# Fitting an antibody to a helix and strand of a UPF0033 protein

How does an antibody grip a surface where acidic side chains, basic ones and hydrophobic patches lie close together? Any polar group it buries gives up water and needs a new partner, while each nonpolar patch needs a matching shape. The target posing this problem is a UPF0033 domain-containing protein from Thermosynechococcus, and the binder is an antibody Fv.

Target sequence: METLDLRGTPCPLNFVRTKLRLQQLPPQQPLEVWLDAGEPIEQVPDSLRMAGYEVLRIEPRQDYFALQVQRPA

Starting design: VH: EVQLVESGGGVVQPGGSLRLSCAASGFDFSEHAMHWVRQAPGKGLEWVSVIYSGGGEKYYADSVKGRFSISRDDSKNSLYLQMNSLRTEDTALYYCAKRNILTGEGTEIIALALAVWGQGTTVTVSS VL: QSVLTQPPSASGTPGQRVTISCSGSSSDSGGNYINWYQQLPGTAPKLLIYSNSNRPSGVPDRFSGSKSGTSASLAISGLQSEDEADYYCAAHGRRSPQVFGGGTKLTVL

Modelled complex:
Amino acid sequence: METLDLRGTPCPLNFVRTKLRLQQLPPQQPLEVWLDAGEPIEQVPDSLRMAGYEVLRIEPRQDYFALQVQRPA
Amino acid sequence: EVQLVESGGGVVQPGGSLRLSCAASGFDFSEHAMHWVRQAPGKGLEWVSVIYSGGGEKYYADSVKGRFSISRDDSKNSLYLQMNSLRTEDTALYYCAKRNILTGEGTEIIALALAVWGQGTTVTVSS
Amino acid sequence: QSVLTQPPSASGTPGQRVTISCSGSSSDSGGNYINWYQQLPGTAPKLLIYSNSNRPSGVPDRFSGSKSGTSASLAISGLQSEDEADYYCAAHGRRSPQVFGGGTKLTVL
Repeated sequence: METLDLRGTPCPLNFVRTKLRLQQLPPQQPLEVWLDAGEPIEQVPDSLRMAGYEVLRIEPRQDYFALQVQRPA
Repeated sequence: EVQLVESGGGVVQPGGSLRLSCAASGFDFSEHAMHWVRQAPGKGLEWVSVIYSGGGEKYYADSVKGRFSISRDDSKNSLYLQMNSLRTEDTALYYCAKRNILTGEGTEIIALALAVWGQGTTVTVSS
Repeated sequence: QSVLTQPPSASGTPGQRVTISCSGSSSDSGGNYINWYQQLPGTAPKLLIYSNSNRPSGVPDRFSGSKSGTSASLAISGLQSEDEADYYCAAHGRRSPQVFGGGTKLTVL
């Protein structure tokens, strides 16, 4: 699973970077994105869902969150 | 103690305006997205709007787009809903709410679900 | 556009098991996690179940949730009179971060 580290990247830039990377991947190829607590983890999953991407899971790490997301079929 | 307290409800004629407020305490308001949810008398819950941290991103239910405006003032720990061009179908109890980060048992699945709600403020639109 | 369909009412007697269904249109509920809210008469909603099957601290284990495809279910075992409430399922919608079902009024006979 490809990983994109967006810790320290503010909204909306983290969302834009996630979209751009997803568009380089085939449909249903998961991307793991690392996001800070606070605004990033509250906003980016919502923005991705509304843009038509599938949020598969959110996983807590020690001091960040791992978001798994993919393009739909 | 986490609290959300709504105010500013009242009675207004169709076409009128109201501004609702939600006072937040017991958490870092500036780091959280805030939501409005309404409930018409005897009816179910309807999501109305969200505003994210920093106030840059906002979304609205189709039923209120162009008429309602959500805003926040982080220095006052306050959330607002400006309601214009009010209609009788906007009559409802209006709640403010926020999501909590929730951990799952066994699988460590995290959810962000509306876990904190205020008591609501009543808006009545009638002639 | 996102629609979550619940039966408008349900009933049972104390001690029985009751289920409340929540079905969505395909893509709006596909892959989404379902949350459940309990609303006691005259009170604000309370989070009852999150991410299909998880209980927040303080929610009794007689409440359980499950999801299969676009259909979710809330089950209440050992039904008690205090369970008389409205129950809402909720998910992320295609056009909003939150969509609620129409609600189910549970009566304890």

All structures here are computed, and every verdict on binding is a prediction, not a measurement. Numbering runs sequentially along each chain, with antibody residues marked VH or VL.

The site includes a helical face bearing the target's E39, E42, Q43, D46 and M50, and a strand running through its L56, R57, I58, E59 and P60, with F65 nearby. Each round makes substitutions in the parent sequence, the best design so far.

## Round 1: VH Y52→Q/VH E108→H/VL P97→I

Is the interaction with the target likely to be reinforced by VH Y52→Q/VH E108→H/VL P97→I? No, it is likely to be badly undermined.

In the parent, VH Y52 in CDR-H2 lies against the target's E42, Q43 and D46 and hydrogen-bonds to D46. VL P97 also touches D46, while VH E108 only grazes the strand. The variant cannot be placed reliably on the target. Disturbing the surroundings of D46 is a plausible cause, but no substitution is isolated.

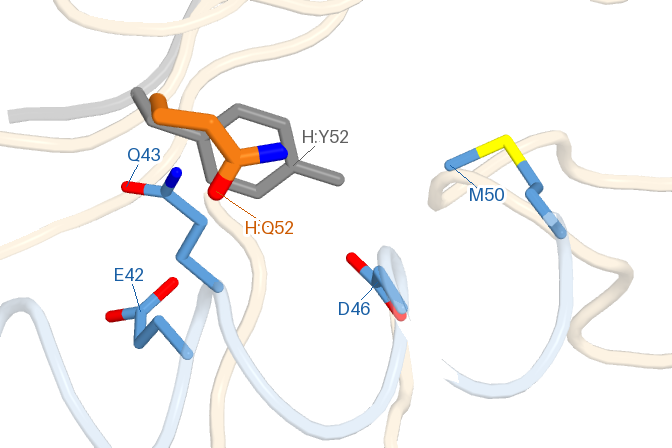
VH Y52→Q, overlaid on the parent's pose near the target's E42, Q43, D46 and M50, with the old side chain gray, the new one orange and target residues blue. Throughout, dashed lines are the polar contacts of just the one model drawn; a bond that most other predictions lack is treated as absent in the text.

## Round 2: VH T107→R/VL R95→K/VL S96→D

Does VH T107→R/VL R95→K/VL S96→D improve complementarity at the interface? No, predicted binding worsens sharply.

VH 107 makes no lasting contact as either threonine or arginine, and both VL positions merely brush the target's M50 before and after. The contacts do not explain the loss.

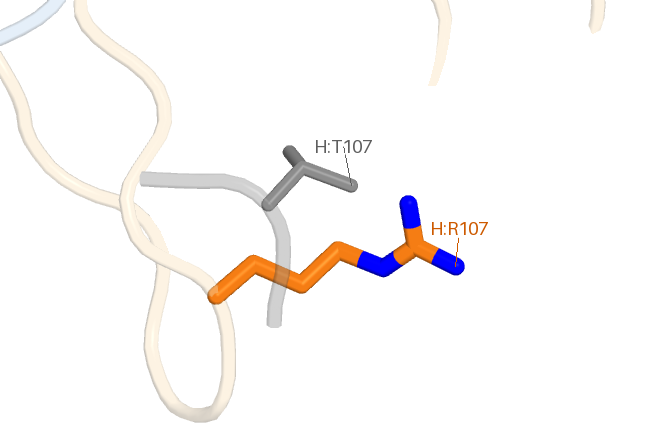
VH T107→R, with the parent overlaid on the variant's pose and no target residue close enough to draw.

## Round 3: VH I110→V

Does VH I110→V compromise recognition of the target? No, predicted recognition improves, and the variant becomes the parent sequence.

This CDR-H3 residue pairs its backbone with that of the target's I58 and rests against I58 and P60. Valine keeps all this and also meets F65. Being shorter but still β-branched, it may settle more snugly into the hydrophobic patch while favoring an extended backbone. The gain comes despite lost hydrogen bonds from VH R99 to the target's E42 backbone and from VL H92 to D46.

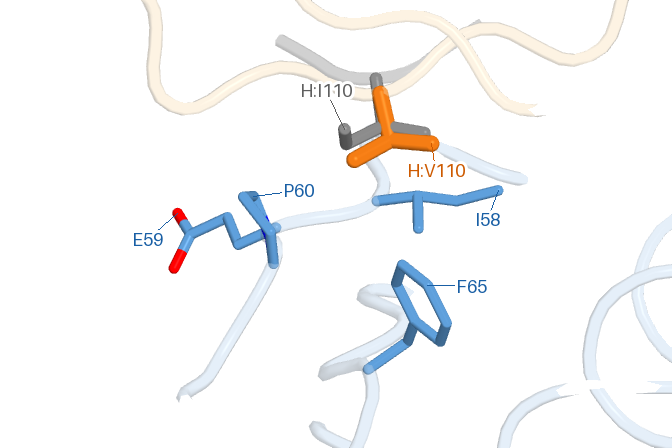
VH I110→V beside the target's I58, E59, P60 and F65.

## Round 4: VH A33→S

Is the VH A33→S variant worse at binding than the parent sequence? No, it is predicted to be about equivalent, and the parent stays.

Alanine in CDR-H1 bonds to the target's E42 through its backbone, while serine both hydrogen-bonds to E42 and nestles against it. VH R99 gains a salt bridge and a hydrogen bond with E42, and VL H92 bonds to the target's R49. These additions may only repay the cost of displacing water.

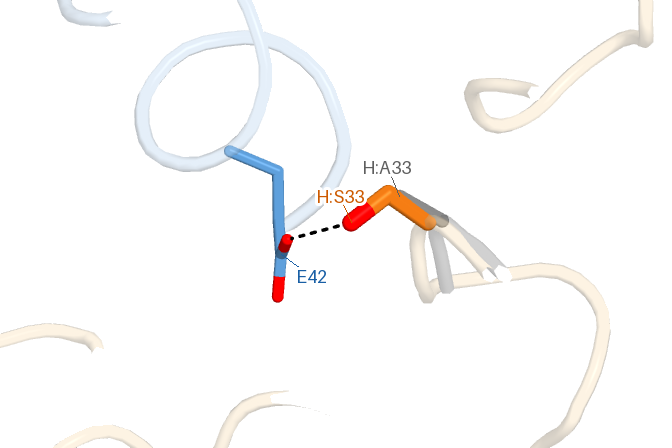
VH A33→S beside the target's E42.

## Round 5: VH Y52→F/VH V110→A/VL G30→T

Tighter or looser binding after VH Y52→F/VH V110→A/VL G30→T? Much looser, by prediction.

Without the hydroxyl, VH F52 cannot hydrogen-bond to the target's D46 and touches only Q43. VH A110 keeps the backbone pairing but no longer reaches P60, and VH A33 loses its bond to E42. VL T30 now meets the target's E54, and VH S53 bonds to E39 and Q43, but these gains apparently cannot offset trimming both the helix and strand contacts.

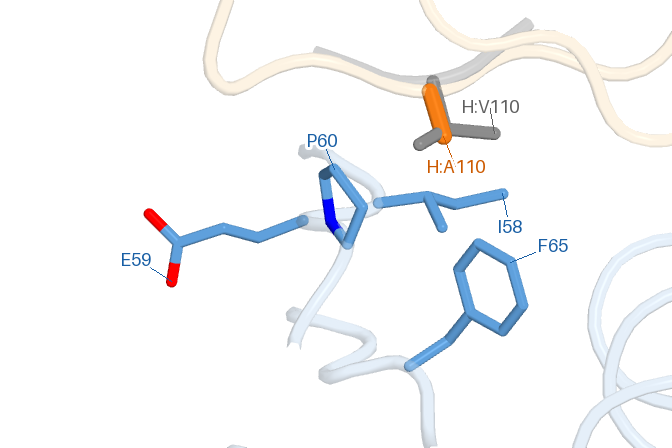
VH V110→A beside the target's I58, E59, P60 and F65.

## Round 6: VH A33→H/VH L112→W

Is VH A33→H/VH L112→W likely to reinforce the interaction? No, it is expected to weaken it greatly.

Both parent residues meet the target's E42. VH H33 has no stable contact, and VH W112 lies against P45 and I58 instead. The antibody shifts, gaining hydrogen bonds from VL to the target's R49 while VH Y52 leaves E42. The space around that glutamate may be too tight for one or both rings.

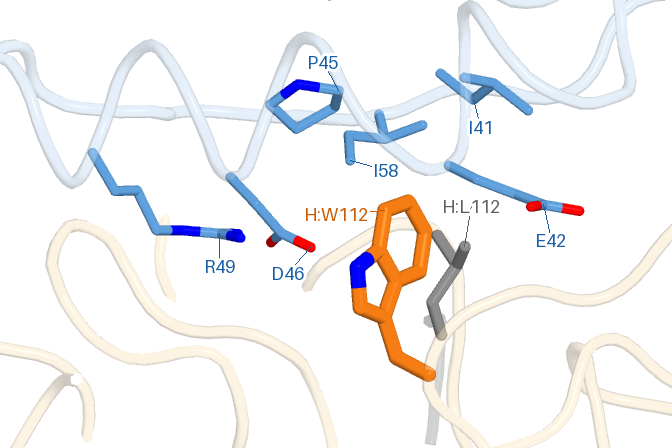
VH L112→W among the target's I41, E42, P45, D46, R49 and I58.

## Round 7: VH Y52→F/VH R99→S

Does VH Y52→F/VH R99→S give a better match to the target? No, modelled binding is far worse.

The parent engages the target's D46 with a hydrogen bond from VH Y52 and a salt bridge from VH R99. Phenylalanine and serine can reproduce neither, and no dependable pose emerges. A covered carboxylate deprived of partners would be costly, though each substitution's share is unknown.

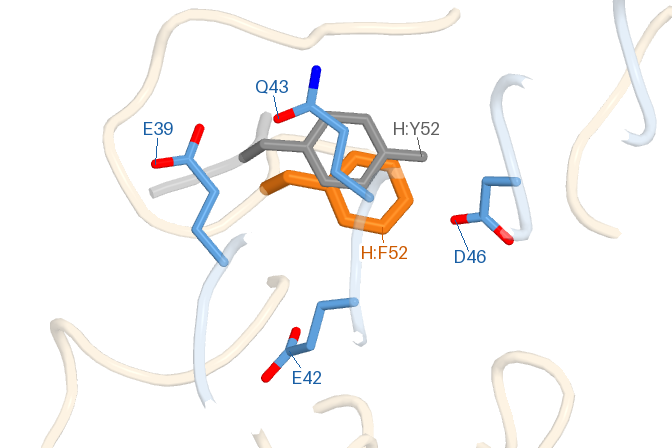
VH Y52→F, overlaid on the parent's pose near the target's E39, E42, Q43 and D46.

## Round 8: VH I109→V/VH V110→L

Does VH I109→V/VH V110→L compromise recognition? Yes, predicted recognition suffers severely.

VH V109 gives up isoleucine's contact with the target's R57, and VL Y33 loses its hydrogen bond to the L56 backbone. VH L110 keeps the same partners as valine, so the contacts show no clear fault there. Together, the substitutions may seat CDR-H3 less well along the strand.

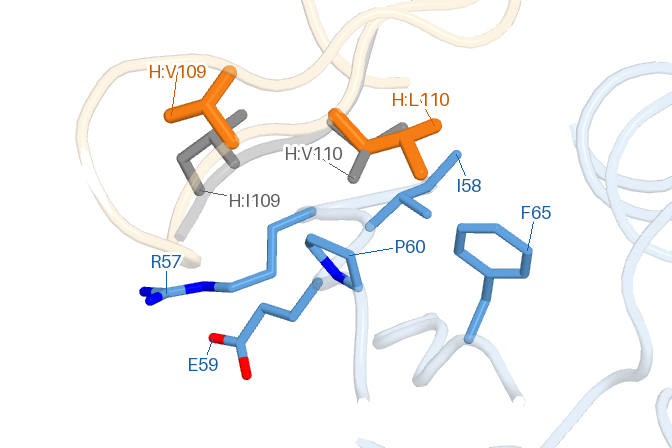
VH I109→V/VH V110→L along the target's R57, I58, E59, P60 and F65.

## Round 9: VH S53→Y/VH I109→F/VH L112→F

Does the VH S53→Y/VH I109→F/VH L112→F variant bind worse than the parent sequence? Yes, it is predicted to be far worse.

VH Y53 extends serine's contact with the target's E39 into hydrogen bonds to the G38 and E39 backbone. VH F109 keeps R57 and adds E59, while VH F112 trades E42 for I58. However, VH A33 parts from the target's E42, VH I101 from F65 and VL Y33 from L56. The added bulk seems to disrupt the existing fit.

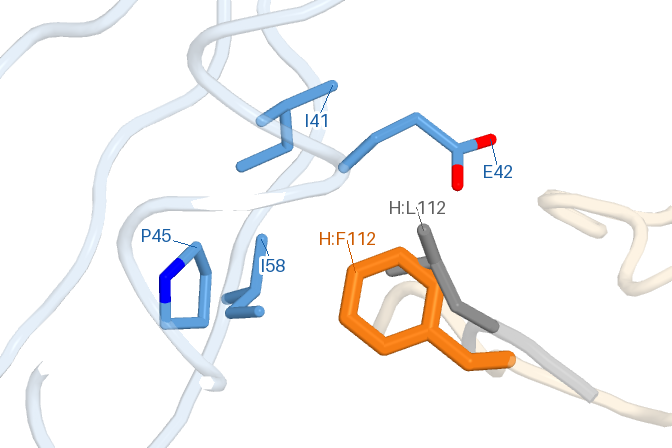
VH L112→F near the target's I41, E42, P45 and I58.

## Round 10: VH Y52→R

Is binding tighter or looser after VH Y52→R? It is computed to be much looser.

Arginine might seem a natural partner for the target's E42 and D46, yet the variant finds no convincing pose. This round isolates VH 52. Since the glutamine and phenylalanine variants also fare poorly, albeit alongside other substitutions, the helix probably favors tyrosine's combination of a flat ring and a well-placed hydroxyl.

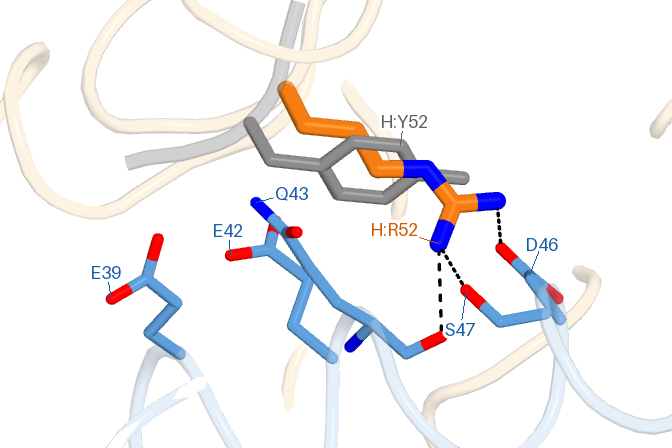
VH Y52→R near the target's E39, E42, Q43, D46 and S47.

## Round 11: VH G55→S/VH E108→N

Is the interaction likely to be reinforced by VH G55→S/VH E108→N? Yes, it is likely reinforced, and both substitutions enter the parent sequence.

Where glycine has no regular contact, VH S55 hydrogen-bonds to the target's E39 through both backbone and side chain, although VH S53 loses touch with E39. In CDR-H3, VH E108 sits near the target's like-charged E59. Neutral asparagine removes that repulsion and leans on P60. Either substitution, or both, could account for the gain.

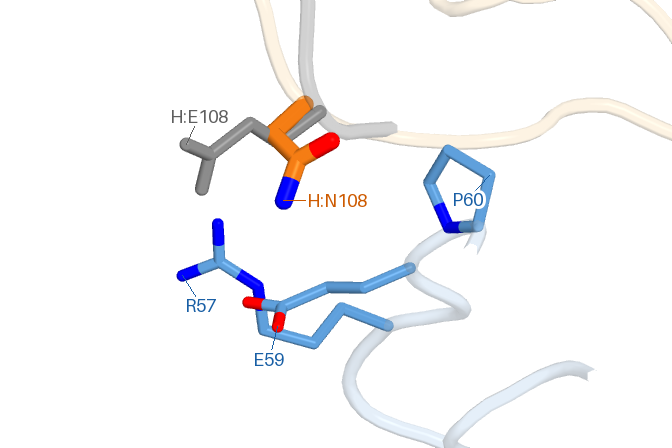
VH E108→N beside the target's R57, E59 and P60.

## Round 12: VL R95→E

Does VL R95→E improve complementarity? No, predicted binding is essentially unchanged, so the parent is kept.

Both side chains only skim the target's M50. That a charge reversal matters so little suggests this CDR-L3 position faces mostly solvent.

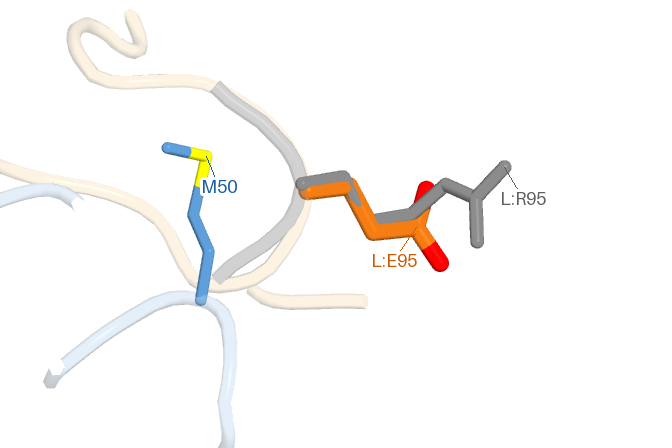
VL R95→E near the target's M50.

## Round 13: VH E57→I/VH I109→E/VL N32→M

Does VH E57→I/VH I109→E/VL N32→M compromise recognition? No, modelled recognition improves, and all three substitutions are carried forward.

VH I57 exchanges a hydrogen bond to the target's Q43 for nonpolar contact with P12 and Q43, and nearby VH S55 now touches C11. VH E109 still lies along the target's R57 but adds a salt bridge. VL 32 has no persistent contact in either form. The VH substitutions offer the likelier explanation, though neither is tested alone.

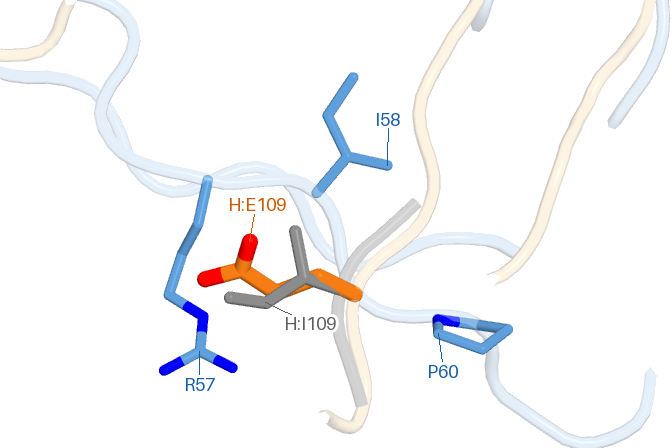
VH I109→E beside the target's R57, I58 and P60.

## Round 14: VL S96→N

Is the VL S96→N variant a poorer binder than the parent sequence? No, the two are predicted to be about equal, and the parent stands.

Asparagine, like serine, makes only glancing contact with the target's M50, so its amide apparently finds nothing useful to do.

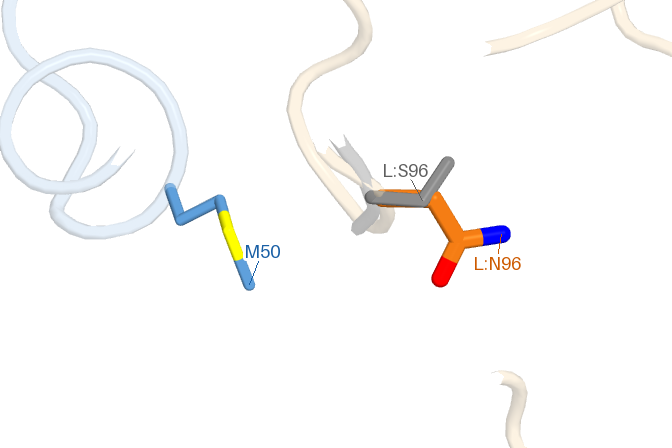
VL S96→N near the target's M50.

## Round 15: VH R99→K/VL R95→N

Tighter or looser after VH R99→K/VL R95→N? Neither, really, according to the prediction, so the parent remains.

VL 95 stays at the fringe of the target's M50. VH K99 loses arginine's salt bridge to D46 and only grazes E42 and D46. That bridge therefore seems dispensable here, perhaps because lysine keeps a positive charge near both acids.

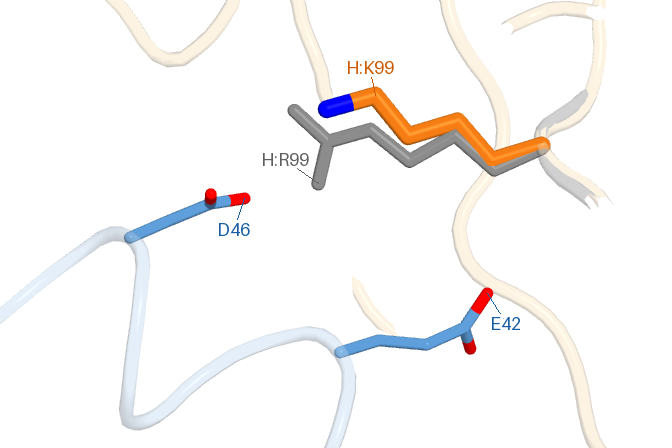
VH R99→K near the target's E42 and D46.

## What this target wants from a binder

The best design overall carries VH G55→S/VH E57→I/VH E108→N/VH I109→E/VH I110→V/VL N32→M. It is predicted to bind far better than the starting design, with a confidently modelled interface.

Final design: VH: EVQLVESGGGVVQPGGSLRLSCAASGFDFSEHAMHWVRQAPGKGLEWVSVIYSGSGIKYYADSVKGRFSISRDDSKNSLYLQMNSLRTEDTALYYCAKRNILTGEGTNEVALALAVWGQGTTVTVSS VL: QSVLTQPPSASGTPGQRVTISCSGSSSDSGGMYINWYQQLPGTAPKLLIYSNSNRPSGVPDRFSGSKSGTSASLAISGLQSEDEADYYCAAHGRRSPQVFGGGTKLTVL

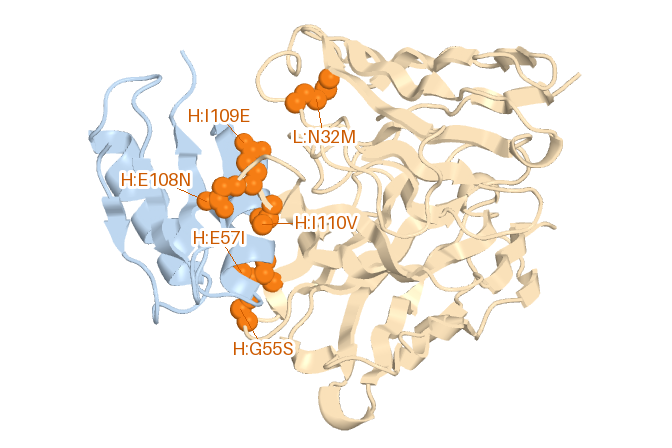
The final complex, with the target pale blue, the binder pale orange and side chains that differ from the start as orange spheres.

Along the helix, the predictions favor tyrosine at VH 52, covering the target's E42 and Q43 and bonding to D46, with a positive residue nearby at VH 99. Around the target's E42, they favor alanine or serine at VH 33 and leucine at VH 112. The improved combinations also supply a small hydrogen-bond donor at VH 55 for the target's E39 and a hydrophobic side chain at VH 57 for P12.

Along the strand, they favor valine at VH 110, paired with the target's I58 backbone and fitted against I58, P60 and F65, supported by VH I101 on F65 and VL Y33 bonding to the L56 backbone. Charge appears best matched residue by residue, with a neutral VH 108 near the target's E59 and an acidic VH 109 facing R57.

The predictions argue against replacing VH Y52 and, less firmly because the substitutions come in groups, against bulky rings at VH 33 and VH 112 or alanine and leucine at VH 110. VL 95 and VL 96 offer no predicted gain, and new contacts are of little use when they displace those already holding the helix and strand.